The binder covered a patch on a DinB-like domain-containing protein from Bacteroidota, formed by two helical stretches, nearby loops and the N-terminal segment. This surface mixed acidic side chains with aromatic and aliphatic ones.

Target sequence: MEKTDSLFISITDRSKVFNLLLKLSPDATPVFGSMTPQHMIEHLIQTIRYSNGTDTISLLYESTKAGQIKTGVIYTDNELPKGFKSPLLPKDGLATLQYVDLQTAINQLRIELEQFDQYFKDNPDAKPVNPLTGELAFEEWLVFHGKHFTHHFKQFGLL

Starting nanobody sequence: QVQLQESGGGLVQAGGSLRLSCAASGYTSGIFATGWYRQAPGKEREFVAAIFSRGTTHYADSVKGRFTISRDNAKNTVYLQMNSLKPEDTAVYYCAAPLYENLRERYWGQGTQVTVSS

Here is the predicted structure of the unmutated complex.
């Protein structure tokens, strides 16, 4: 049996997500990239909102490329690359913050994750569009959010 | 201990069919997803098809329409029905499955050979 690295977080382990976030200082420096802790949390909020019935977005890539990304993210063990820069993020800086401080953003992330649970309870066959991969079903979104949260938690040494 | 066992491989002529099985044992909770992967000589292992516990399926473009993945929960077994086989489908086929609560602990079977002759 090959033992995989246990440095991973599923968004279904809600208590572990928020217990790890207790370790996040507002002034922490990212290991890679240029986000502040609050920019990172607000980025996660937006991605959850694409999957919880709150926001819609069009696919950014042509269907062949999106299909390749979907396979690589959802159907392999590959982590998201540490140097990856979403084309949705500002080219020359950081996105405008929406919340007054880090703790407020973390509180909002909890609300958005609760809405994610409720959305798929009410709409079990929904396939909201991910801007990178195209349509994802519930379980495919769980894989995506797991890899996405893991990527950003490693960005700040939380994993 | 989690174990996956593939079966159903063999030699078949082009245009023929095979059905692969992946039997899982040693699980104490449900299987989140089971996938089939294949590796031809000199090539990287590639994704073939997957099925999630809720029945969502996904296929690589190269097999879509020819292969069908399914699950029998009573037998804890996932099947890959392979129709209209081509020589390009020749490979060792592996099944893999993560535990539902821990997506990083993916377990692999030992593989079953599929050889498609012209």

The structures and effects described here were computed rather than measured, and remain unverified predictions. Numbering runs sequentially along each chain, without an antibody scheme. All mutations were in the binder, and each design was compared with the baseline, the best design up to that point.

The first design carried F32->L in CDR1, where phenylalanine lay against target E139, L142 and V143. Predicted affinity decreased sharply. Leucine made no lasting contact, and new contacts near the target's N-terminus did not compensate. In this setting, the smaller side chain probably fell short of the helix.

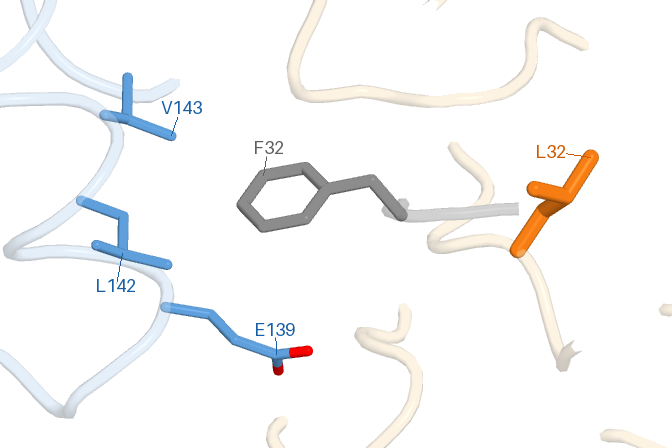
F32->L beside target E139, L142 and V143, with the old side chain gray, the new one orange and target residues blue. The close-ups each come from a single predicted structure, whose polar contacts are dashed; only those that persist from model to model count as bonds in the text.

Next came F52->T in CDR2, replacing a ring that touched target Y75, E139 and E140. The modelled interaction got stronger, and this became the baseline. Threonine touched only E140, but binder H58 gained contact with target G67 and a hydrogen bond to T71, while binder D61 bonded to target Q68. Removing bulk may have let this face settle closer.

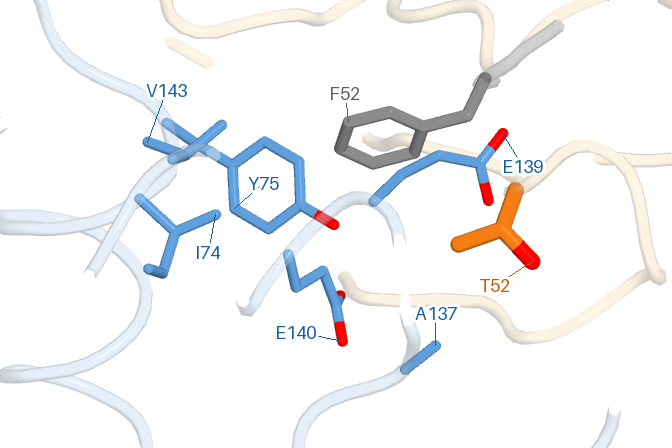
F52->T with target Y75, E139 and E140.

T52->N then replaced the threonine resting against target E140. The predicted effect was negative. Asparagine only grazed target A137 and E139, and binder H58 lost its packing with target G67. Threonine's compact, branched shape probably fitted better.

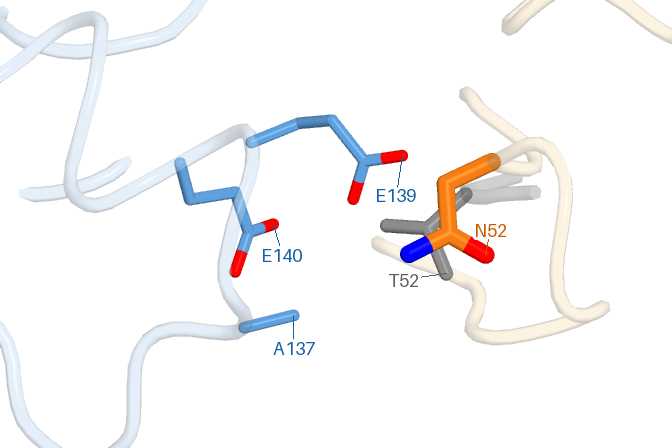
T52->N with target A137, E139 and E140.

Another design combined T52->F with Y100->F in CDR3, where the old residues touched target E140 and E139, respectively. It was predicted to bind much more weakly. F52 recovered its original contacts, but F100 held none, and the H58 packing and D61 bond to target G67 and Q68 disappeared. Both the restored bulk and the missing hydroxyl may have contributed.

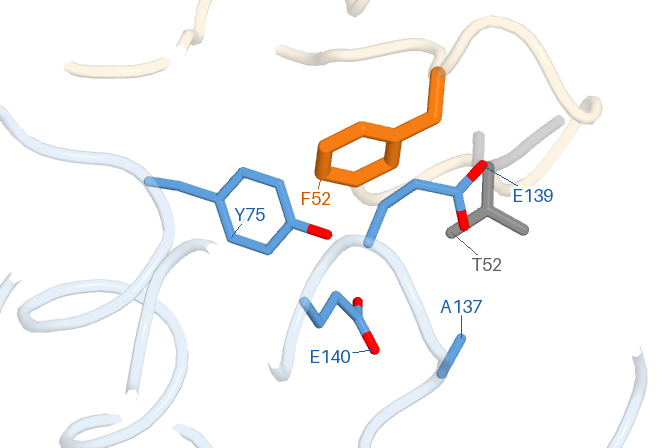
T52->F with target Y75, A137, E139 and E140.

F32->L was then paired with R104->S in CDR3. By now F32 only brushed target E139, while R104 lay against target S6. Predicted affinity increased, and both mutations were kept. L32 contacted E139, and S104 touched target L7 and hydrogen-bonded to T4 and the backbone of F8. Binder L99 and L103 also reached target V143. Serine may have let CDR3 approach more closely, and F32 had little contact left to lose, but neither mutation was isolated in this background.

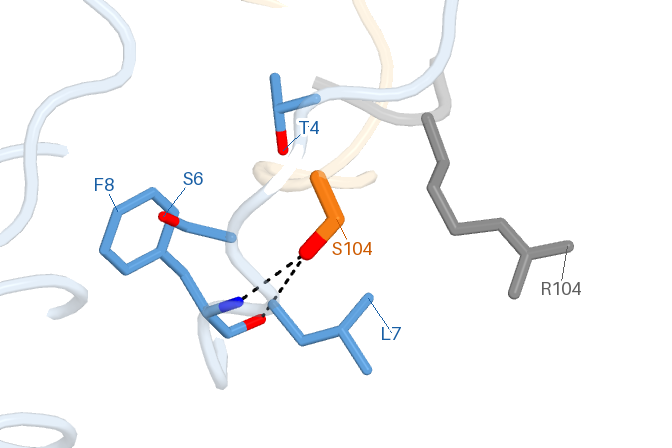
R104->S with target T4, S6, L7 and F8, the old binder overlaid on the new pose.

L32->K, H58->W and S104->Q came together. L32 had touched target E139, and S104 the N-terminal segment. H58, in CDR2, had nestled against target G67, K70 and Y75, hydrogen-bonding to T71 and the G67 backbone. The combination was predicted to be strongly deleterious. The nanobody adopted a different pose, with K32 disengaged, W58 against target I74, Y75, E139 and V143, and Q104 against K65 and I69. The larger residues probably could not fit the earlier arrangement.

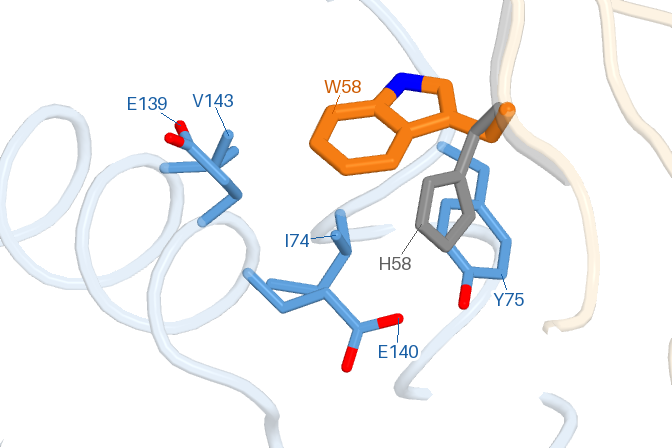
H58->W with target I74, Y75, E139 and V143, the old binder overlaid on the new pose.

The next design carried T56->S, L99->K and E101->S. T56 had contacted target K127 and A137, L99 had lain against I74, Y75 and V143, and E101 had skimmed S10. The predicted effect was positive, making this the baseline. Both serines touched the target only lightly, and K99 had no persistent partner. The pose shifted, however: binder A33 gained packing and a backbone hydrogen bond with target E139, and binder R54 met target D125 while giving up two hydrogen bonds. The shift, or a more positive charge facing an acidic surface, may explain the gain, which cannot be assigned to one mutation.

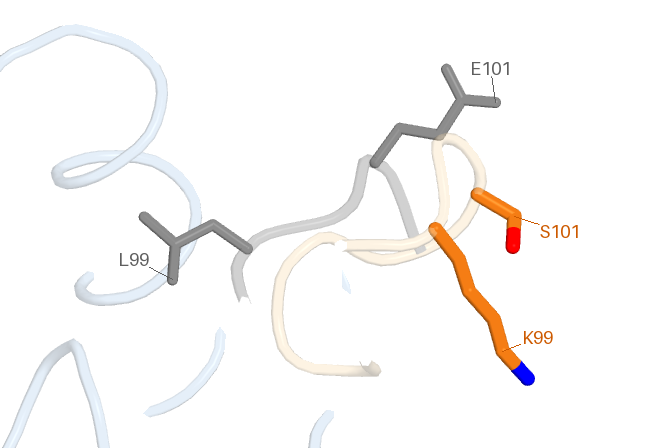
L99->K and E101->S, the old binder overlaid on the new pose, with no target residue near enough to draw.

H58->Y altered only the histidine held among target G67, K70, T71 and Y75. The modelled interaction got much weaker. Tyrosine kept both hydrogen bonds but lost the G67 packing, and binder A33, T52 and R54 lost packing with target E139, E140 and D125, respectively. The longer side chain probably disturbed the seating of the wider interface.

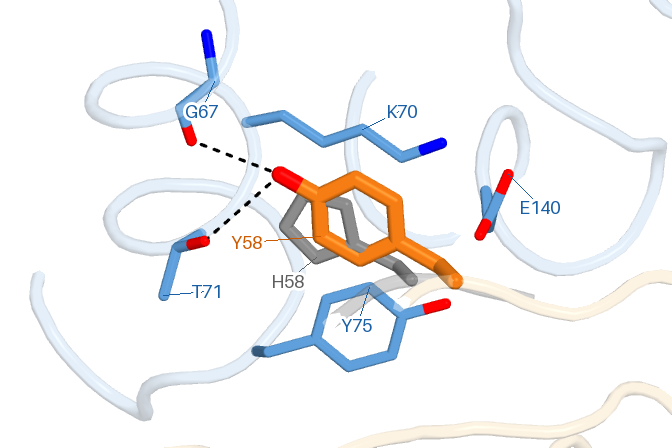
H58->Y with target G67, K70, T71 and Y75.

H58->D changed the same histidine, alongside P98->L at a CDR3 position without regular target contact. Predicted affinity decreased. The pose moved, and L98 just reached target V143. D58 formed a salt bridge with target K70, but lost histidine's hydrogen bonds and sat near target E140, where like-charge repulsion may have offset the bridge.

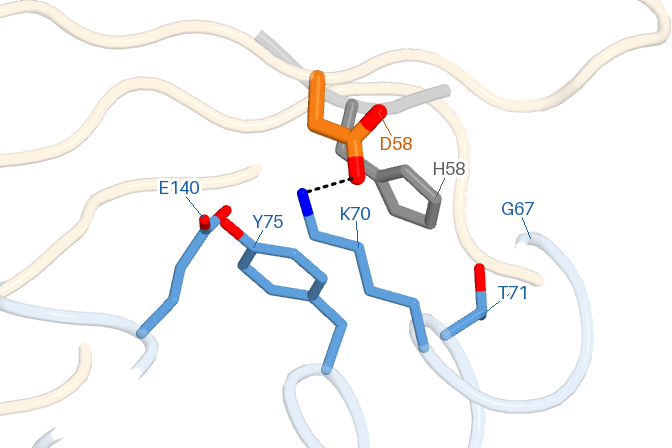
H58->D with target K70, T71 and E140.

S101->E, N102->D and E105->L all lay in CDR3. S101 had grazed target S10 and T12, N102 had touched S10 and bonded to the F8 backbone, and E105 had bonded to S6. Together they were predicted to be about neutral, and the baseline stayed. In a shifted pose, E101 and D102 made only faint contacts, while L105 met target T76 and D77, bonding to the latter through its backbone. Gains and losses apparently balanced.

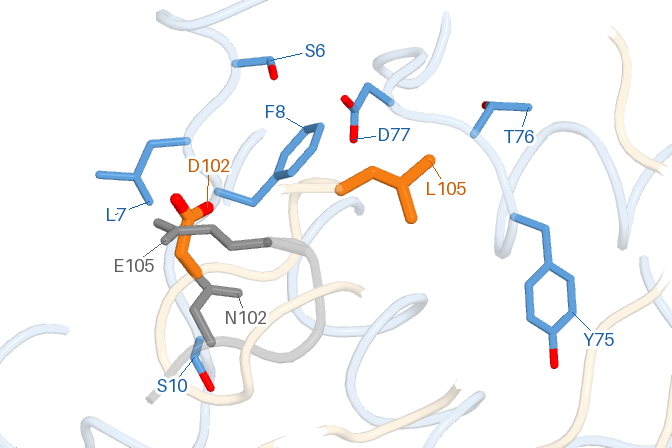
N102->D and E105->L with target S6, F8, S10, T76 and D77.

A50->W enlarged a CDR2 residue lying against target Y75. This design was predicted to bind far more weakly. Tryptophan still touched Y75, but binder L32 and T52 lost contact with target E139 and E140, and H58 lost its bond to target G67. The large ring probably wedged the surfaces apart.

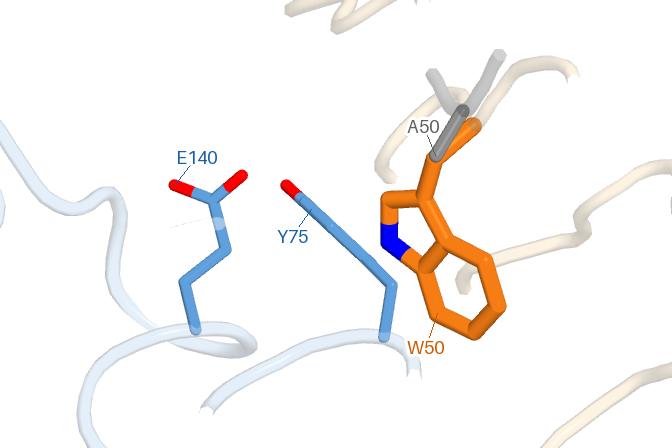
A50->W with target Y75 and E140.

Another design joined L32->N, R54->I and H58->F. L32 had touched target E139, R54 had touched P124 and formed a salt bridge with D125, and H58 had bonded to G67 and T71. The predicted effect was strongly negative. The binder could not be placed reliably, so its contacts were unknown. Isoleucine and phenylalanine side chains cannot make those polar interactions, which may have mattered.

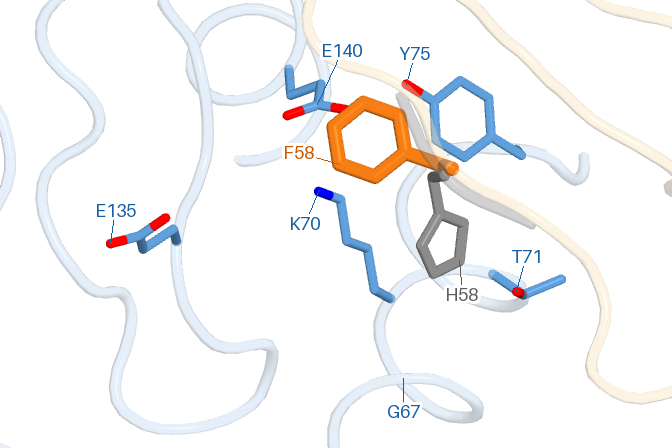
H58->F with target G67, K70, T71 and Y75, the variant overlaid on the earlier pose.

H58->D returned with Y100->L, replacing that hydrogen-bonded histidine and a tyrosine that now had no stable contact. Predicted affinity fell steeply. D58 again paired with target K70 near E140, L100 found no partner, and the shifted pose lost binder D61's bond to target Q68. The drop exceeded that of the earlier D58 design, so Y100 may have helped shape CDR3.

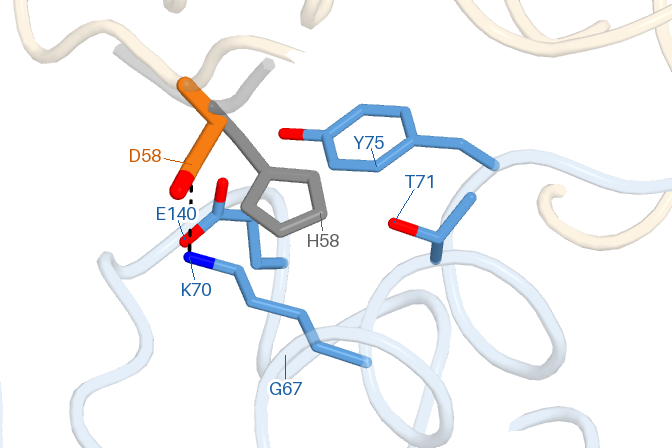
H58->D with target G67, K70, T71 and E140.

L32->Q exchanged the leucine against target E139 for a polar residue. The modelled interaction was essentially unchanged, and leucine was retained. Glutamine only brushed E139, suggesting that this contact contributed little.

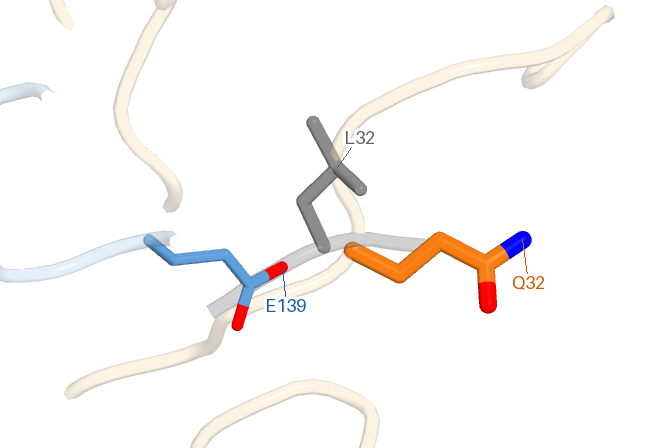
L32->Q with target E139.

A33->I in CDR1 was combined with H58->D. Alanine had touched target E139 and bonded to it through its backbone, while histidine had bonded to target G67 and T71. The pair was predicted to be deleterious. I33 contacted E139 and E140 without the backbone bond, D58 again sat between target K70 and E140, and binder R54 lost its salt bridge to target D125. Lost polar contacts probably outweighed the added packing.

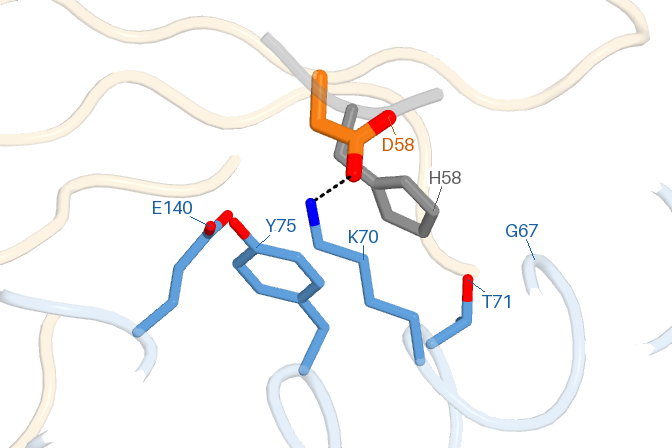
H58->D with target K70, T71, Y75 and E140.

The best design overall carried F32->L, F52->T, T56->S, L99->K, E101->S and R104->S. It was predicted to bind much more tightly than the starting nanobody, with a confidently modelled interface.

Final sequence: QVQLQESGGGLVQAGGSLRLSCAASGYTSGILATGWYRQAPGKEREFVAAITSRGSTHYADSVKGRFTISRDNAKNTVYLQMNSLKPEDTAVYYCAAPKYSNLSERYWGQGTQVTVSS

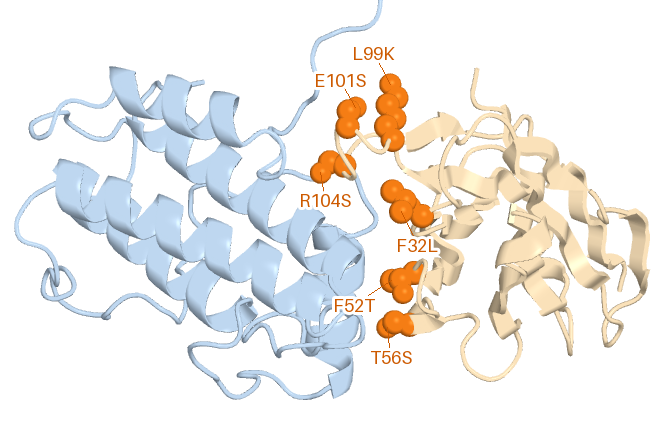
The final complex, with the target pale blue, the binder pale orange and side chains that differ from the start as orange spheres.

On this target, the predictions favored a close fit around Y75 and E139. Binder Y37, F47 and a small A50 surrounded target Y75, while binder A33 and S53 hydrogen-bonded to target E139, with a compact threonine at 52 beside target E140. Histidine was preferred at binder position 58, bonding to target G67 and T71, and every design replacing it was predicted to bind more weakly. Binder D61 bonded to target Q68, and arginines at 54 and 106 paired with target D125 and D77. Serine at 104 suited the target's N-terminal segment, though it was never tested alone, and position 32 accepted leucine or glutamine. The predictions argued against bulky rings at binder positions 50, 52 and 58, and against an acid at 58, close to target E140.